The antibody covered a patch of human Rho GTPase-activating protein 6 (ARHGAP6) formed by a glycine- and serine-containing loop and neighbouring helices rich in lysine and arginine.

Target sequence: LSLNPIYRQVPRLVDSCCQHLEKHGLQTVGIFRVGSSKKRVRQLREEFDRGIDVSLEEEHSVHDVAALLKEFLRDMPDPLLTRELYTAFINTLLLEPEEQLGTLQLLIYLLPPCNCDTLHRLLQFLSIVARHADDNISKDGQEVTGNKMTSLNLATIFGPNLLHKQKSSDKEFSVQSSARAEESTAIIAVVQKMIENYEALF

Starting Fv: VH: EVQLVQSGAEVKKPGESLKISCKGSGYSFTNYWIGWVRQMPGKGLEWMGIIYPGDSYTRYSPSFQGQVTISADKSISTAYLQWSSLKASDTAMYYCARTSYDEYSSYWFDYWGQGTLVTVSS VL: QSVLTQPPSVSGAPGQRVTISCTGSSSNIGAGYDVHWYQQLPGTAPKLLIYDNSNRPSGVPDRFSGSKSGTSASLAITGLQSEDEADYYCQSYDDSLSAYVFGGGTKLTVL

Predicted complex (target, then binder):
């Protein structure tokens, strides 16, 4: 076991975004689905990239922070789940249901250590968001509006950013969108299973 | 081939209800937003709202909040725009359009229905 | 009242270049929101022409181009042809309205 601090490293951007959204965004209807300012998001991204000690505060829009997290995951040179393991992750869906979780555990073990730690943090966060999807009644008897973001909805949004083949620079907009949507069904199912079974995987 | 096919033209009187439809085909209906756009005679395009058919989450333009209902039936790949009580000022062409999206939740309408003309007159 | 301002009309002769402006504010284009463009030929539904400021979908000729700077965007059409006669709309997102917004539209006439 390495004693190097980087062994347990989650990018500060990911951890900061998750913390901010856990504190301020769990009651936000449509979190990850509402428009955000690309300009403000890029300014925040540049601050994180420069190593500035960025503190995400209450005045930072949850929608901007949500977009920042999605942008970071999309922009990784290799997707979080890696291109190398793409086919292996997708093929877990071909296994008997009782074998799928164990196989996902093994695949997660094969990830680089920093990818595994980051996935752990992200799935913890996404599972929390999913648990707040439905409306409920607090212990005080007050109505609490759910965020409407089920594990399926979160997997729909995050799946293509976590698990994909290297995208060409092809400018075929409508063909690319259709192919991406069809390809995404399997990716979404895998990521949904990860969110729903987060505790069993780590 | 991606297609959005809308229901036919309607002629109505003020006070009547109306529900028009938009059926999507050739793509995964539940993985794309559907938007509704109004075009009054001789006027420009106005965004009315969007729906995600997968969970029926809707957003409305402030100008249309409370004026119309947007809904979807994913089992038949169909989105709807509905009025409980039409006004003469609702006379317009109504388009549905599929939205592509990005990580900033920026939406652009990549495929459009043919439009449904709604005429409301006494 | 359109949040995004376009000239009501522009005209040009065949083969010439025209530009159509889309002027916003600090709450939309100036906040960094992307601009998309639509062409509406007479009697037809709108069609996506440019997305994400400058990208062309398959089937859109490269004589159509888009750009964005500051609080404004521009659609340029070169090599103008009679079939380009149409209405053109820009679209973006506005923070203060929390809404997707279209420009008022520009009628292009080919002389």

The loop included target residues F32 to S37, and the helices presented K38, R40, K70, E71 and R74. Antibody residues carry the prefix VH or VL, and all others belong to the target. Numbering is sequential along each chain. All structures were predicted, and each effect came from comparing modelled interfaces, not from measurement. Every step modified the template, meaning the best design so far.

## Step 1: Two tyrosines

VH Y57N with VL Y33V was expected to reduce affinity greatly. VL Y33 had rested against target S36 and S37, while VH Y57 had only grazed the loop. The variant could not be placed confidently, so its contacts were unknown. Losing aromatic surface was a plausible cause, but neither edit could be singled out.

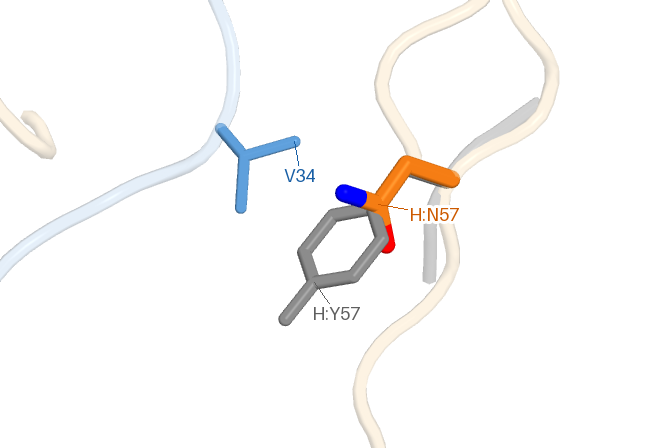
VH Y57N near target V34, with the old binder laid onto the new pose, the old side chain gray, the new one orange and the target blue. The close-ups each come from a single predicted structure, whose polar contacts are dashed; the text counts only contacts that most of the models share.

## Step 2: CDR-H2 and CDR-L2

VH S56D with VL D52G was expected to enhance affinity greatly. Neither position held a stable target contact before or after, so direct contacts did not explain the gain. The antibody shifted on the target, suggesting an indirect effect. Both edits entered the template.

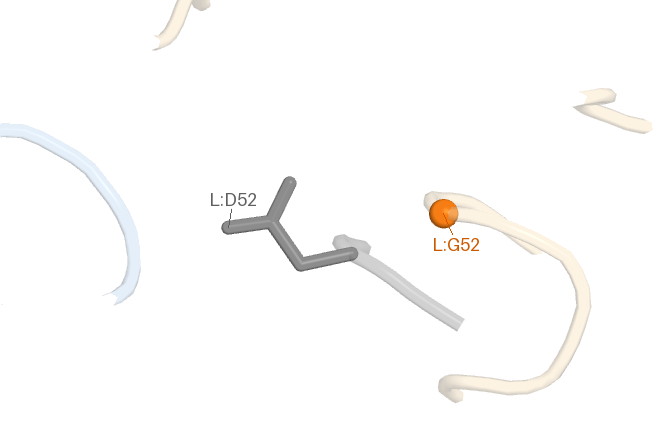
VL D52G, with no target residue near enough to be drawn.

## Step 3: An asparagine and two serines

Together, VH N31T, VH S105E and VL S98Y left predicted affinity about the same. VH E105 extended the serine's contact with target V34 to F32 and R33 and formed a salt bridge with K70. VL Y98 reached V34, and VH T31 added E182. However, VH Y104 and VH Y107 lost hydrogen bonds to the target loop, perhaps cancelling these gains. The template was retained.

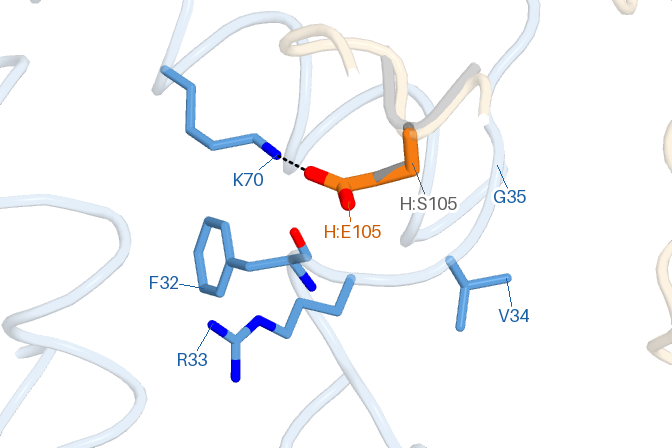
VH S105E beside target F32, R33, V34, G35 and K70.

## Step 4: Aromatic and acidic positions

The combination of VH Y32H, VH E103S, VL Y33N and VL D95E was expected to reduce affinity sharply. VH S103 offered target R74 a hydrogen bond in place of a salt bridge. VL N33 gave up the tyrosine's packing along G35 to S37, and VH H32 loosened contact with S178. Nearby, VH Y104 lost its hold on S36 and V41. A new salt bridge from VL E95 to R40 apparently could not compensate, and that glutamate also lay near the like-charged D64. All four edits were dropped.

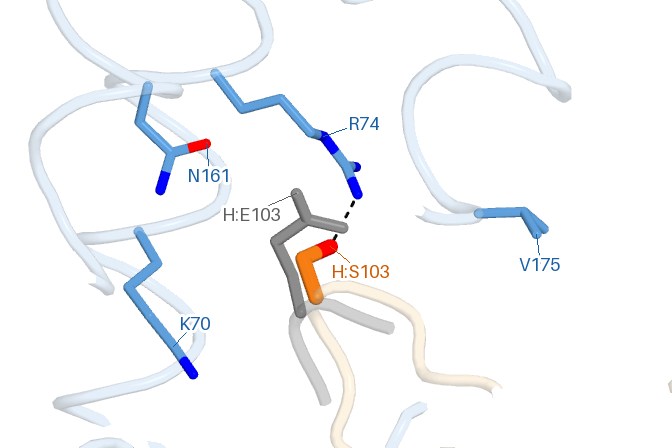
VH E103S with target K70, R74, N161 and V175.

## Step 5: Charges across VH

With VH N31D, VH D56S and VH S105E, little change in affinity was expected. VH D31 kept the contact with target A181, and VH S56 remained uninvolved. VH E105 again paired with K70, while the same loop hydrogen bonds disappeared as in step 3, suggesting a similar trade. None was adopted.

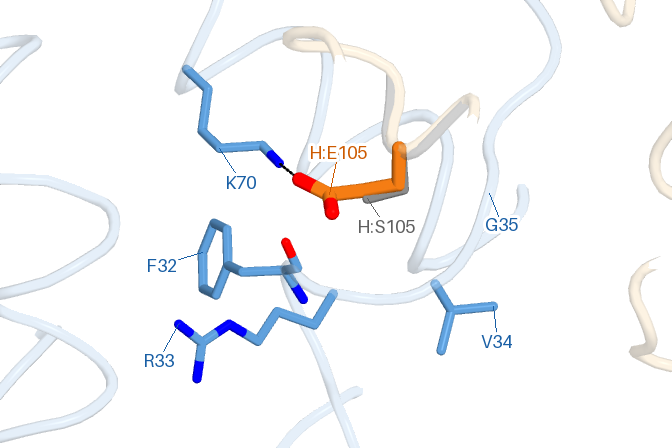
VH S105E with target K70 and the segment from F32 to G35.

## Step 6: CDR-H3 and CDR-L3

VH E103M, VH S105E, VH S106H and VL S98Y were jointly expected to enhance affinity. VH M103 surrendered the salt bridge to target R74 but lay against K70, E71 and R74, keeping its backbone hydrogen bond to K70. Such charged residues have hydrocarbon stems that can accommodate a nonpolar neighbour. VH H106, unlike the serine, contacted K38 and hydrogen-bonded to the S36 backbone. VH E105 paired with K70, and VL Y98 covered V34.

Because those last two edits had brought no net gain in step 3, VH M103, VH H106 or both probably made the difference. All four joined the template.

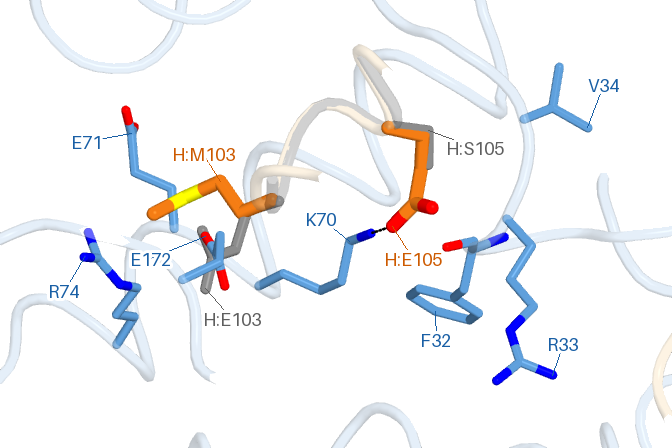
VH E103M and VH S105E among target F32, R33, V34, K70, E71 and R74.

## Step 7: VH position 31

Alone, VH N31S was expected to leave affinity essentially unchanged. Serine preserved contact with target A181, added E182 and made a backbone hydrogen bond to S178. Extra contacts in this region seemed to be worth little, and the template stood.

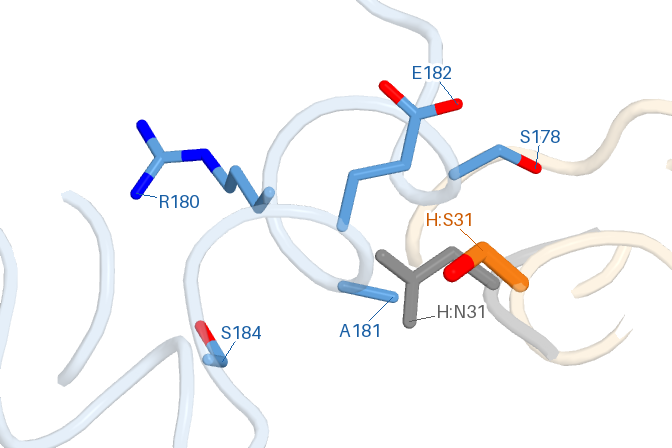
VH N31S near target S178, A181 and E182.

## Step 8: CDR-H1 and CDR-H2

Pairing VH S28I with VH Y57E was expected to reduce affinity. VH I28 gained packing against target R180 and A181. VH E57 formed a salt bridge with R33 but abandoned the tyrosine's contacts with K148 and M149, and VH D55 lost its packing against T156. The ring's broad coverage may have mattered more than another charge pair, although the edits were not separated. Neither was kept.

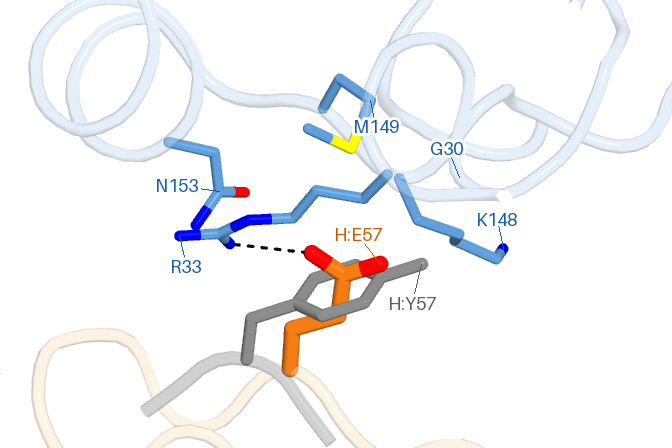
VH Y57E with target R33, K148, M149 and N153.

## Step 9: VH positions 31 and 103

VH N31S and VH M103I together were expected to enhance affinity slightly. VH I103 retained the methionine's contacts with target K70, E71 and R74, VH Y104 gained packing against E71, and VH S31 only brushed A181. Since VH N31S had been neutral alone, the likelier contributor was isoleucine, whose less flexible, branched side chain may have steadied CDR-H3. Both edits were carried forward.

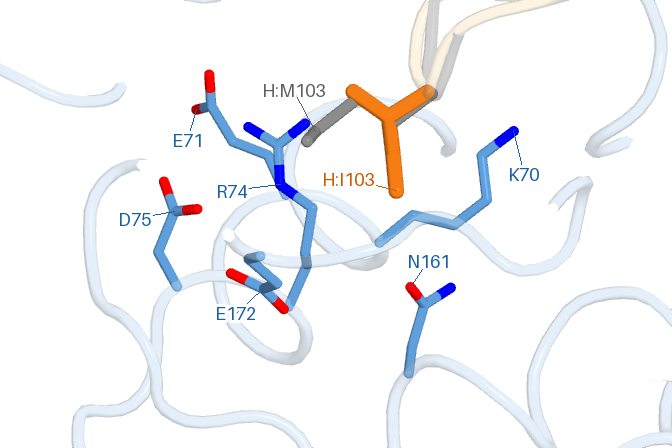
VH M103I beside target K70, E71, R74 and D75.

## Step 10: VH position 56

The reversion VH D56S made no appreciable difference to predicted affinity. Neither side chain engaged the target consistently. This pointed to VL D52G as the probable source of the gain in step 2, although the background had since changed. The template kept VH D56.

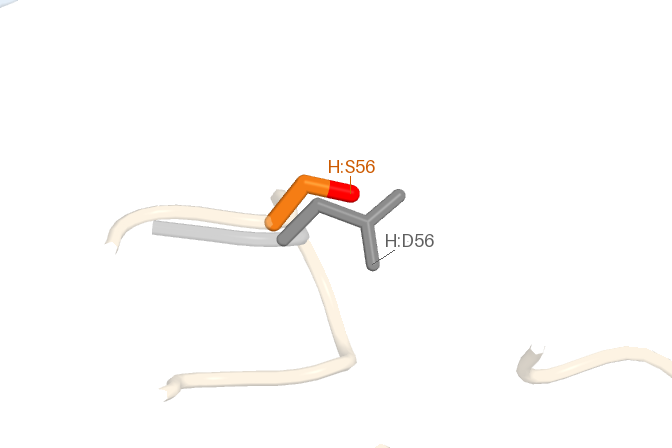
VH D56S, with no target residue within drawing range.

## Step 11: CDR-H1 and CDR-L3

After VH S31N and VL Y98H, affinity was expected to stay level. VL H98 lost the tyrosine's contact with target V34, while VH N31 settled against A181 and E182. Either these changes balanced or both were minor. The edits were set aside.

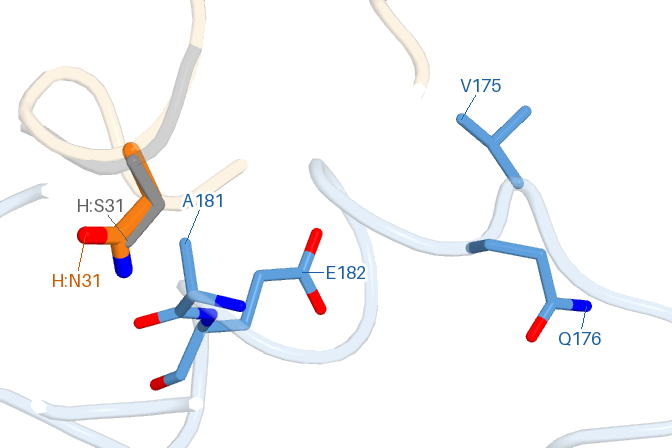
VH S31N near target V175, Q176, A181 and E182.

## Step 12: CDR-H1 and CDR-H3

VH S31N with VH I103T was expected to reduce affinity greatly. VH T103 hydrogen-bonded to target R74 and still touched E71, but lost the packing against K70 and R74 and the backbone hydrogen bond to K70. VH N31 made only glancing contacts. As asparagine had been tolerated there, threonine was the likely cause: it branches like isoleucine but offers less nonpolar surface. The template was unchanged.

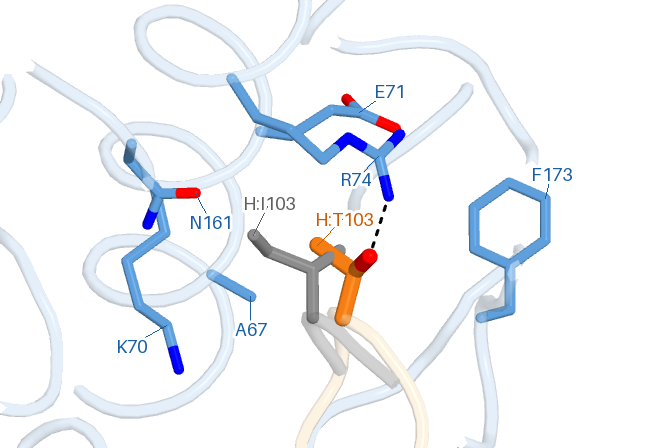
VH I103T among target A67, K70, E71 and R74.

## Step 13: VH position 32

For VH Y32S, the prediction was roughly unchanged affinity. Serine hydrogen-bonded to target Q176, which tyrosine had scarcely reached. Meanwhile VH I103 lost contact with E71 and VL Y33 with S37, possibly offsetting that bond. Tyrosine stayed.

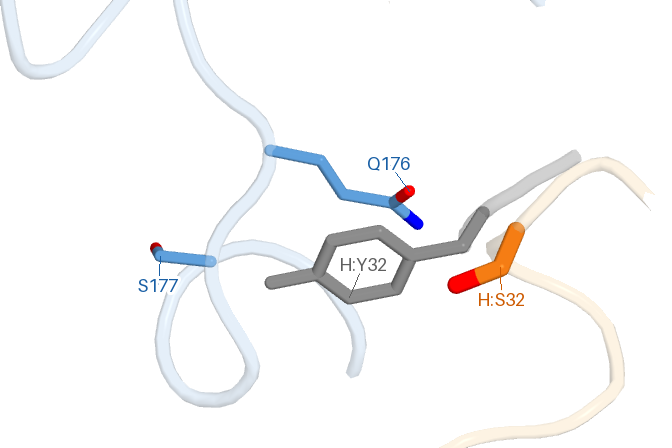
VH Y32S beside target Q176 and S177.

## Step 14: Serine and aspartate exchanges

VH S31D plus VH D56S was expected neither to enhance nor to reduce affinity noticeably. VH D31, like the serine, merely skimmed target A181, and VH position 56 again had no lasting partner. Neither edit was adopted.

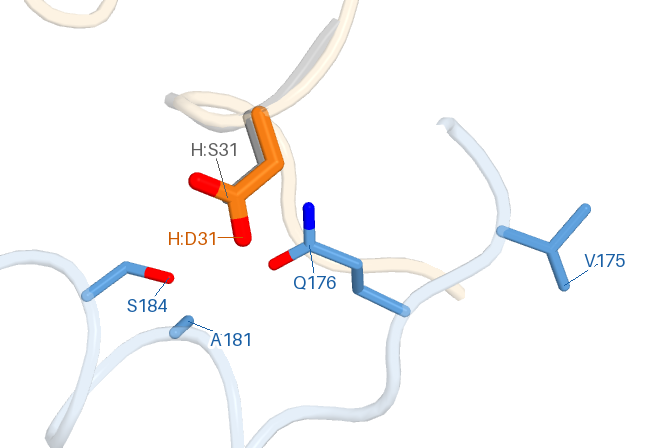
VH S31D near target V175, Q176, A181 and S184.

## The resulting design

The best design came from step 9 and was expected to have much higher affinity than the starting Fv, with a confidently modelled interface. It carried VH N31S, VH S56D, VH E103I, VH S105E, VH S106H, VL D52G and VL S98Y.

Final Fv: VH: EVQLVQSGAEVKKPGESLKISCKGSGYSFTSYWIGWVRQMPGKGLEWMGIIYPGDDYTRYSPSFQGQVTISADKSISTAYLQWSSLKASDTAMYYCARTSYDIYEHYWFDYWGQGTLVTVSS VL: QSVLTQPPSVSGAPGQRVTISCTGSSSNIGAGYDVHWYQQLPGTAPKLLIYGNSNRPSGVPDRFSGSKSGTSASLAITGLQSEDEADYYCQSYDDSLYAYVFGGGTKLTVL

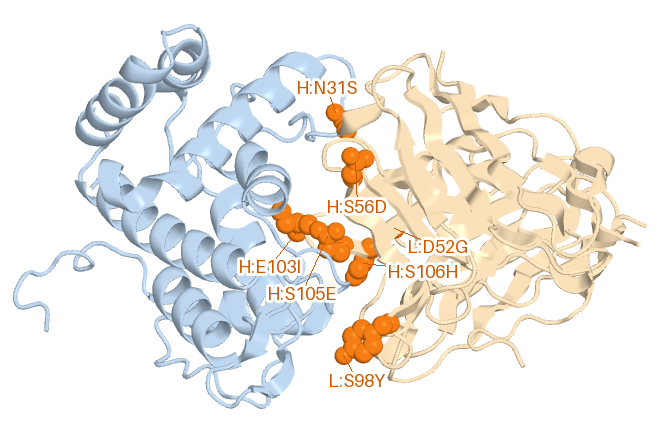
The whole final complex, with the target pale blue, the antibody pale orange and side chains that differ from the start shown as orange spheres.

The predictions favored an interface centred on CDR-H3. A sizeable nonpolar side chain at VH position 103 lay across target K70, E71 and R74, while VH Y104 and VH H106 held S36 and K38. VH E105 paired with K70, though it showed no independent benefit. Around this core, the favored design placed acids against basic residues (VH D55 with R33, VL D34 with K38, VL D95 with R40) and aromatic rings along the target loop (VH W33, VH Y57, VL Y33, VL Y93). Glycine at VL position 52 appeared to help indirectly, whereas VH positions 31 and 56 were tolerant.

The predictions argued against small polar residues at VH position 103 and, less certainly, against replacing VH Y57 or VL Y33. On this charged surface, they did not favor a new hydrogen bond or salt bridge that came at the cost of existing packing and backbone contacts.